# Reading an antibody interface with a thioesterase

The target is a thioesterase from Bacillales.

Target sequence: MEDVLEIVVRSTEIDVNGHVNNAKYLEYLEWGREGWYEKADLPYDKFLNMGIQTVTVNININYRKECRQNDQLSIITRPEKVGRNSYVLLQEIFNQHGVKCADALITCVAMDAETRKSREVPDELRALFN

Starting antibody Fv, numbered sequentially along each chain: VH: EVQLVQSGAEVKKPGESLKISCKGSGYTSTDYAIGWVRQMPGKGLEWMGIILVQHGVARYSPSFQGQVTISADKSITTAYLQWSSLKASDTAMYYCARKDLNSHAGFEHWGQGTLVTVSS VL: DIVMTQTPLSSPVTLGQPASISCRSSQSLTDFWGNISLYWLQQRPGQPPRLLIYEASNRLSGVPDRFSGSGAGTDFTLKISRVEAEDVGVYYCMQNLMEMITFGGGTKVEIK

Structure prediction before any mutation:
């Protein structure tokens, strides 16, 4: 199951050279993951009621093409793989011409919210993979 | 080898609806875009818009926003260009083109074109 | 909008001689990382467009090496080192840097 977040790059997201700062790409990806969890019916408070938190432990990002003011970006989030206690999301950013601006592998861990130890990825989340 | 085959020529009257197709084959990747280009008789090329087929995202050139609908059925590798009410000024050749979303090469593959003639 | 201006409008060429086509953009097509958003298309008579050159200078697989692209910033050139009969057609430059993809007006290459 994938989710698509559509945004327009605003002037406040641009540095003096007219391009999107590298850290802003990570914010776009975070917003994309929020949309993916919402679409999967796994918002933060549902995880909290299940006694579970998800924690991002690694982001491997490639910056491929400059994003500029008024670009219409599509942030794509999809499941990549799932292990016992961890999972990986693949995220991609495309501009309005189908040009890939960035891609990333996001490694996350499921945690027991009370004990703060890693735990098995819940079945509801695991079912989204494959 | 990638091939794009477009639906056949159309002769229509103003006010009629129309949906033309672009069917792909030979794809080695499912992550691609289909763009649409208009060429009016004796004129150059005009960009109309694009659809990211696997993702269901369509984007339009401003002059075509609200004038046409771009859609796709990924299960049969087919993209569509659609008018709800044709005008005589829509008389043109329409091309589809495919871009691999993981490639720098742009729109490598082009359909043969669909001639649309709109006259009273 | 980025305006793409091609010259000449028509280029009659003796068979076997070189042809040179110019494309100028109203703003730089080079991004911060050095990517160049400039492409060359060929349209033979009665045929669909065909991609020849991507990112200003890279020949697409299957394009003869007599075609070469060069340029950066706002000034770009497509050269055909030895024009053949099959090279007759209209050549377009194209940019995809900005919100709207735009094409040059075309340059007709013909045998005189």
């Amino acid at each position: 199951m994938e989710d698509v977040l559509e945004i327009v790059v605003r002037s406040t997201e641009i540095d003096v050279n007219g391009h999107v700062n590298n850290a802003k790409y990570l914010e776009y990806l975070e917003w994309g993951r929020e949309g993916w969890y919402e679409k999967a019916d796994l918002p933060y408070d549902k995880f909290l009621n299940m006694g579970i938190q998800t924690v991002t432990v690694n982001i491997n990002i490639n910056y491929r093409k400059e994003c500029r003011q008024n670009d219409q970006l599509s942030i794509i989030t999809r499941p990549e793989k799932v292990g016992r206690n961890s999972y990986v999301l693949l995220q991609e950013i495309f501009n309005q011409h189908g040009v890939k601006c960035a891609d990333a592998l996001i490694t996350c861990v499921a945690m027991d919210a009370e004990t703060r130890k890693s735990r098995e990825v819940p079945d509801e989340l695991r079912a989204l993979f494959n | 080898e990638v091939q794009l085959v477009q639906s056949g020529a159309e002769v229509k009257k103003p006010g009629e609806s129309l949906k033309i197709s672009c069917k792909g084959s030979g794809y080695t990747s499912t992550d691609y875009a289909i763009g649409w280009v208009r060429q009016m008789p004796g004129k150059g090329l005009e960009w109309m818009g694009i659809i990211l087929v696997q993702h269901g995202v369509a984007r339009y050139s401003p002059s075509f926003q609200g004038q046409v609908t771009i859609s796709a059925d990924k299960s049969i590798t087919t993209a569509y260009l659609q008018w709800s009410s044709l005008k005589a000024s829509d008389t043109a050749m329409y091309y589809c083109a495919r871009k691999d979303l993981n490639s720098h090469a742009g729109f490598e593959h082009w359909g043969q074109g669909t001639l649309v003639t709109v006259s009273s | 909008d980025i305006v793409m201006t091609q010259t000449p409008l028509s280029s009659p060429v003796t068979l076997g001689q070189p042809a040179s086509i110019s494309c100028r953009s109203s703003q730089s097509l080079t991004d911060f990382w050095g990517n160049i958003s400039l492409y060359w298309l060929q349209q033979r008579p009665g045929q669909p467009p065909r991609l020849l050159i991507y990112e200003a200078s890279n020949r697409l697989s299957g394009v003869p090496d007599r075609f070469s692209g060069s340029g950066a910033g706002t000034d770009f050139t497509l050269k055909i080192s030895r024009v053949e009969a099959e090279d007759v057609g209209v050549y377009y430059c194209m940019q995809n840097l900005m919100e709207m993809i735009t094409f040059g007006g075309g340059t007709k290459v013909e045998i005189k």

Every structure and outcome here is a computed prediction, and none is a laboratory measurement.

## 1. Heavy V57Y

Heavy V57, in CDR-H2, rests against target V4 on a strand. Is V57Y an upgrade?

No, it is predicted to be a large downgrade. The candidate has no reliable placement on the target, so we can only infer that tyrosine is too bulky here.

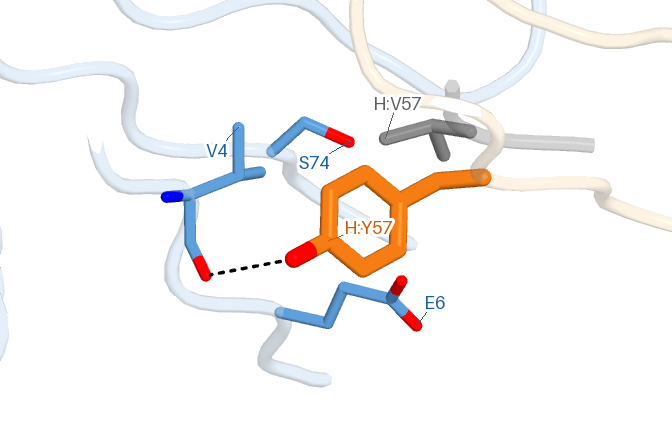
Heavy V57Y near target V4, E6 and S74, with the old side chain gray, the new one orange and target residues blue. In every panel, a dashed line is a polar contact in that particular model; some don't hold up in repeat predictions, and the text doesn't count them.

## 2. Heavy N102S

Heavy N102, in CDR-H3, hydrogen-bonds to target K100. Does N102S weaken or strengthen the grip?

It greatly weakens the predicted grip, leaving the binding arrangement uncertain. Serine can also accept a hydrogen bond, but may be too short to reach the lysine.

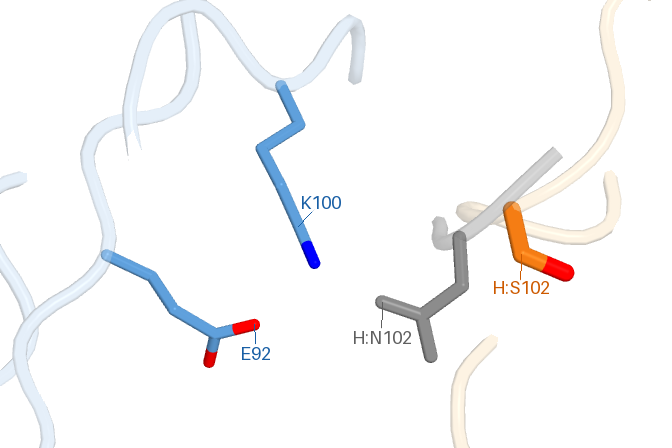
Heavy N102S near target E92 and K100.

## 3. Heavy H55Y

Heavy H55, in CDR-H2, lies against target E2 and I76 and hydrogen-bonds to E2. What affinity change should we expect from H55Y?

A predicted increase, making this the running best. Tyrosine still touches both residues but hydrogen-bonds to target R78, probably thanks to its longer reach. Heavy D31 also gains a salt bridge to R78, and heavy Q54 engages target E2, while light F32 loses its packing against target E66.

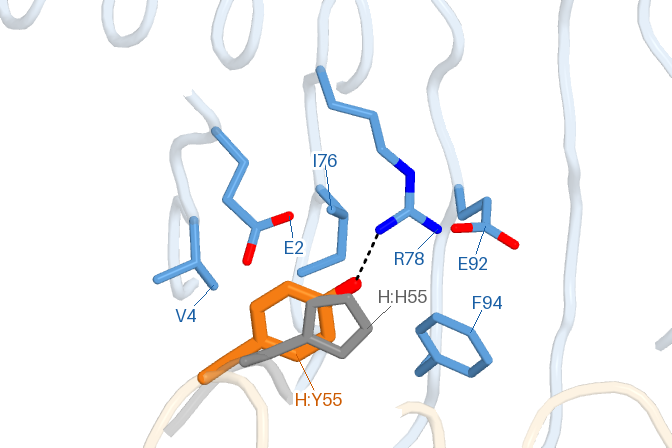
Heavy H55Y near target E2, I76 and R78.

## 4. Heavy Y55N

Heavy Y55 now spans target E2, I76 and R78. Does Y55N improve binding?

No, the prediction is a severe regression, with no dependable pose. Asparagine is polar, but presumably lacks both the ring's packing surface and its reach.

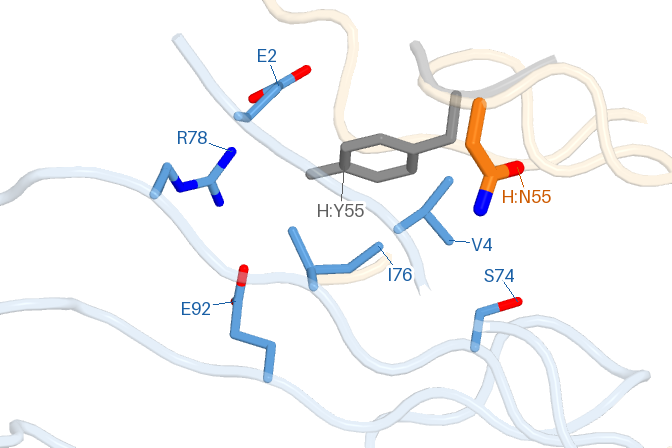
Heavy Y55N, laid onto the earlier pose, near target E2, I76 and R78.

## 5. Heavy R59S

Heavy R59, in CDR-H2, forms a salt bridge with target E6, hydrogen-bonds to target Q72 and the L73 backbone, and leans on target Q96. Is R59S an upgrade?

No, a predicted downgrade. Serine keeps contact with target Q72 and Q96 but loses E6 and L73, suggesting that arginine's charge and length matter.

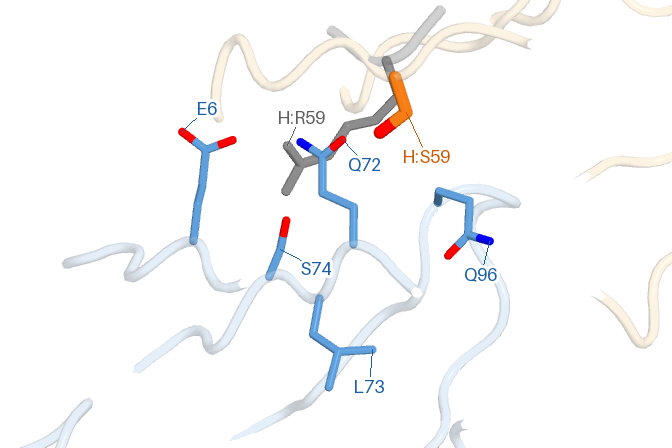
Heavy R59S near target E6, Q72, L73 and Q96.

## 6. Heavy V57H

In the running best, heavy V57 touches target V4 and E6. Does V57H loosen or tighten the grip?

It sharply loosens the modelled grip, and no trustworthy pose emerges. Two different rings have now fared badly here, which suggests a space sized for a compact side chain.

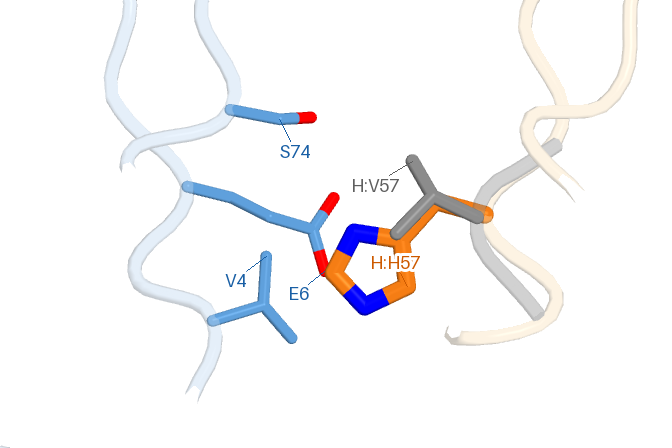
Heavy V57H, laid onto the earlier pose, near target V4, E6 and S74.

## 7. Light E99H

Light E99, in CDR-L3, only grazes target N70, Q96 and H97. What is the expected affinity change for E99H?

None to speak of is predicted, so glutamate stays. Histidine packs against target Q72, and its backbone hydrogen-bonds to target Q96 and H97. Losses elsewhere may offset this: heavy V57 leaves target V4, and heavy R59 drops its hydrogen bond to Q72.

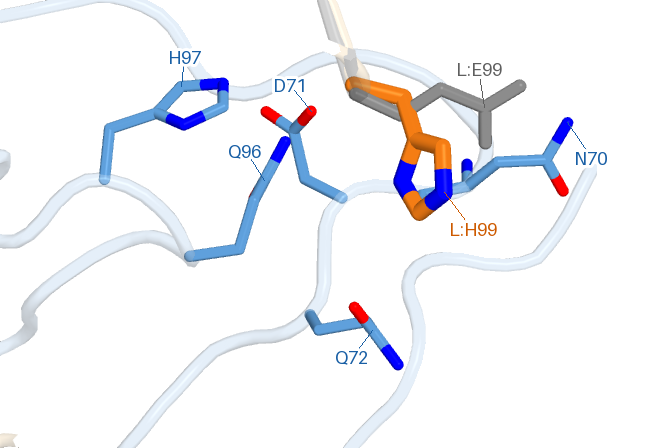
Light E99H near target N70, Q72, Q96 and H97.

## 8. Heavy H104D

Heavy H104, in CDR-H3, has no consistent partner on the target. Does H104D represent an improvement?

Yes, predicted binding improves, and the replacement joins the running best. Aspartate only brushes target K65, so direct contacts explain little, though attraction between opposite charges is plausible.

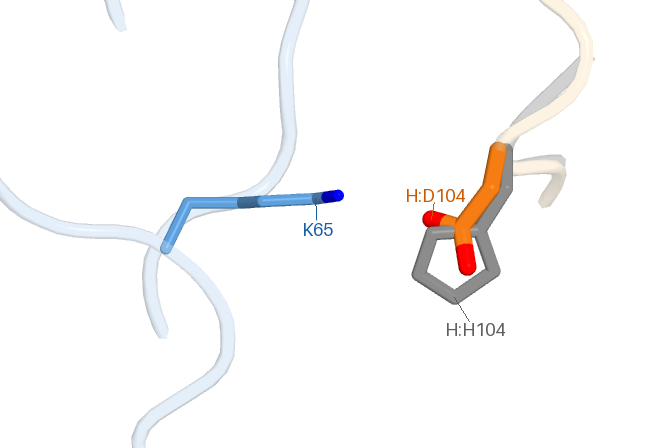
Heavy H104D near target K65.

## 9. Heavy Y55I/light M98T

Heavy Y55 covers target E2, V4 and I76 and bonds to R78. Light M98, in CDR-L3, touches target R68 and hydrogen-bonds through its backbone to target H97. Is Y55I/M98T an upgrade?

No, it is a steep predicted downgrade without a credible pose. Losing the ring is a reasonable suspect, given heavy Y55N, but neither replacement is tested alone.

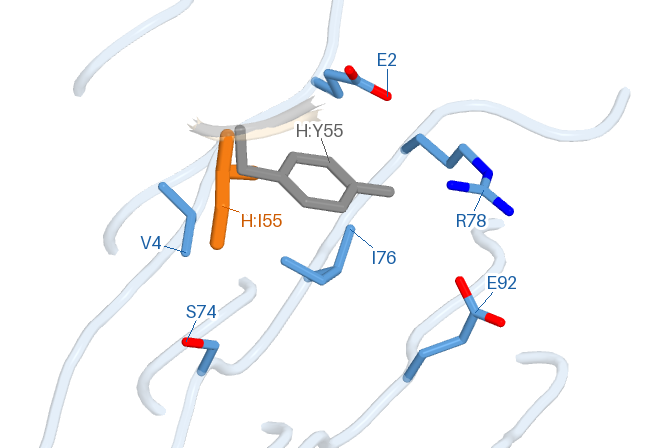
Heavy Y55I, laid onto the earlier pose, near target E2, V4, I76 and R78.

## 10. Light W33F

Light W33, in CDR-L1, nestles among target Y25, Y63, K65 and E66. Does W33F weaken or strengthen the grip?

Neither: the predicted grip is essentially unchanged, and tryptophan stays. Phenylalanine trades target Y25 for R64 and keeps the rest, so a smaller aromatic ring appears sufficient.

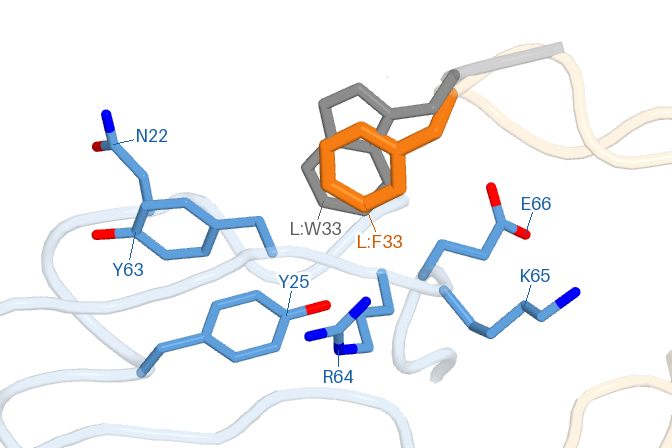
Light W33F near target Y25, Y63, R64, K65 and E66.

## 11. Heavy I50Y

Heavy I50, in CDR-H2, sits against the target's loop residue H97. How should I50Y change affinity?

A large decrease is predicted, and the antibody's placement becomes doubtful. Light N96 and I101 also flank that histidine, perhaps leaving no room for tyrosine.

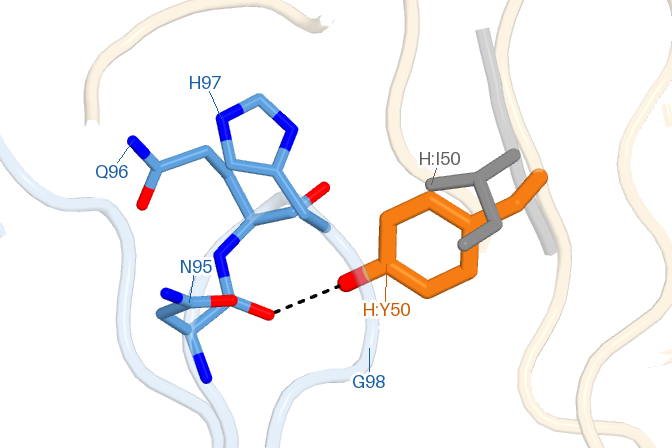
Heavy I50Y near target Q96, H97 and G98.

## 12. Heavy Y55E

Heavy Y55 lies across target E2, V4 and I76 while hydrogen-bonding to R78. Does Y55E improve binding?

No, it is a major predicted regression, with no settled pose. Glutamate could in principle pair with the arginine, but it removes the ring and may repel target E2 or E92.

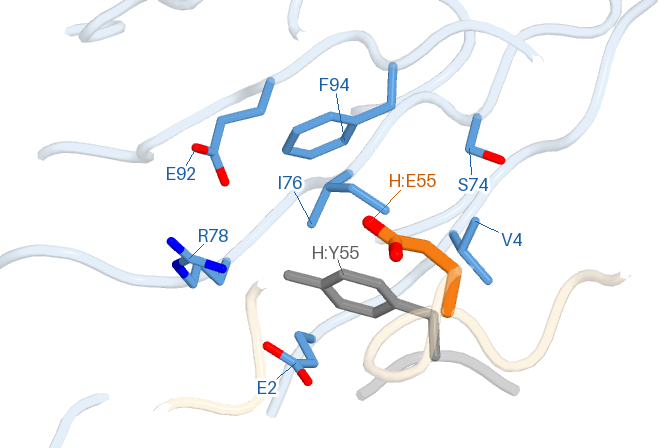
Heavy Y55E, laid onto the earlier pose, near target E2, I76, R78 and E92.

## 13. Heavy R59L

Heavy R59 pairs with target E6, hydrogen-bonds to target Q72, S74 and the L73 backbone, and touches target Q96. Is R59L an upgrade?

No, a downgrade is predicted. Leucine packs against target Q72 and Q96 but makes none of the polar links. As with serine, keeping those two neighbours seems unable to compensate.

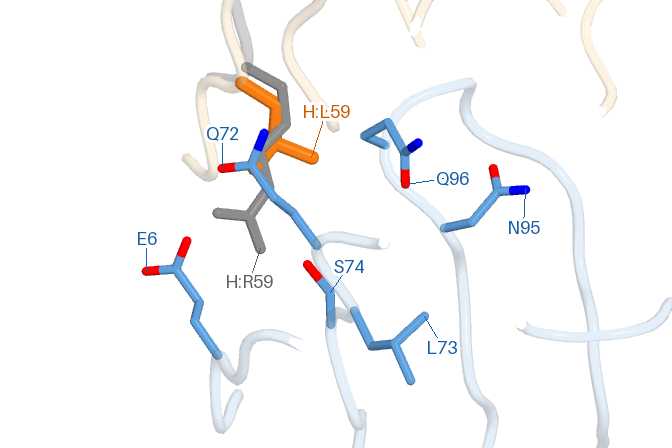
Heavy R59L near target E6, Q72, S74 and Q96.

## 14. Heavy Y55F

Heavy Y55 offers its ring to target E2, V4 and I76, and its hydroxyl to R78. Does Y55F loosen or tighten the grip?

It loosens the predicted grip. Phenylalanine preserves the packing and adds target F94, but loses the bond to R78. Since only the hydroxyl differs, that bond probably contributes to tyrosine's advantage.

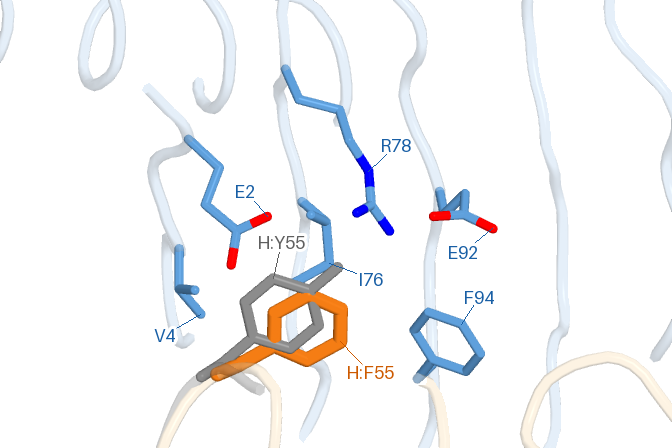
Heavy Y55F near target E2, I76, R78 and F94.

## 15. Light M98G/M100T

In CDR-L3, light M98 rests on target R68 and bonds through its backbone to target H97, which light M100 just skims. What affinity change do we expect from M98G/M100T?

A computed increase, so both enter the running best. Glycine gives up the packing but keeps the backbone bond, while threonine remains marginal. Elsewhere, heavy D104 gains a salt bridge to target K65, and light Q27 a hydrogen bond to target R68. Smaller side chains may let the antibody settle differently, though neither replacement can take the credit alone.

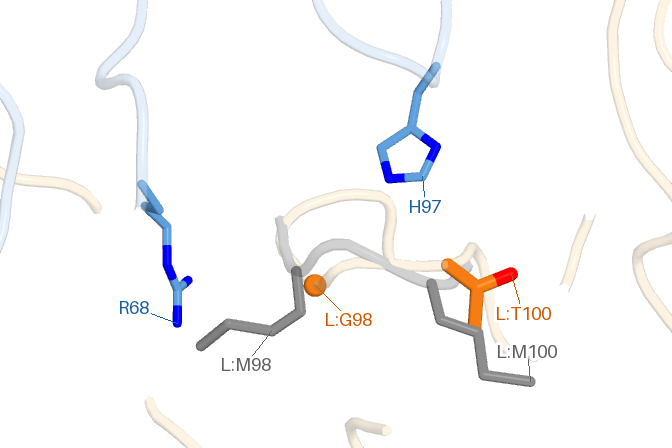
Light M98G/M100T near target R68 and H97.

## 16. Heavy L101I/light N35E

Heavy L101, in CDR-H3, contacts target F94 and G98. Light N35, in CDR-L1, touches target K65 and hydrogen-bonds to the backbone of target R64. Does L101I/N35E improve binding?

No, predicted binding regresses. Isoleucine keeps only F94, and glutamate only K65, without forming a salt bridge. The bridge from heavy D31 to target R78 is among the losses elsewhere. A poorer fit at either position could be responsible.

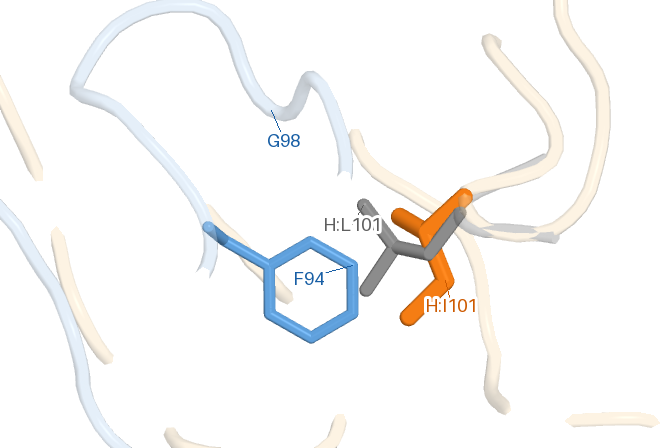
Heavy L101I near target F94 and G98.

## What does this target want?

The best design overall carries heavy H55Y/H104D and light M98G/M100T. It is predicted to bind far better than the start, with a confidently modelled interface.

Final sequence: VH: EVQLVQSGAEVKKPGESLKISCKGSGYTSTDYAIGWVRQMPGKGLEWMGIILVQYGVARYSPSFQGQVTISADKSITTAYLQWSSLKASDTAMYYCARKDLNSDAGFEHWGQGTLVTVSS VL: DIVMTQTPLSSPVTLGQPASISCRSSQSLTDFWGNISLYWLQQRPGQPPRLLIYEASNRLSGVPDRFSGSGAGTDFTLKISRVEAEDVGVYYCMQNLGETITFGGGTKVEIK

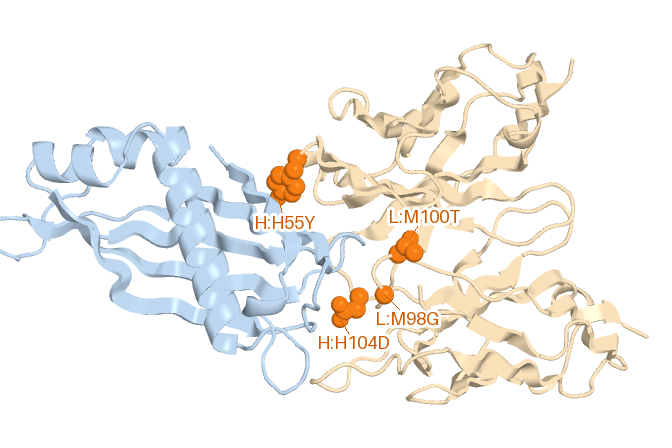
The final complex, with the target pale blue, the binder pale orange and side chains that differ from the start as orange spheres.

Against the target's strands, the predictions favor tyrosine at heavy 55, combining ring packing with a hydrogen bond to target R78, and arginine at heavy 59, reaching target E6. Heavy 50 and 57 do best with their aliphatic isoleucine and valine.

Along the target's loops, they favor asparagine at heavy 102 for target K100, aspartate at heavy 104 for target K65, and either tryptophan or phenylalanine at light 33. Light 99 accepts glutamate or histidine. On paired evidence only, they also favor the small light G98/T100 combination and keeping heavy L101 with light N35.

The predictions argue against putting rings at heavy 50 or 57, removing the ring or hydroxyl at heavy 55, neutralizing heavy 59, and shortening heavy 102.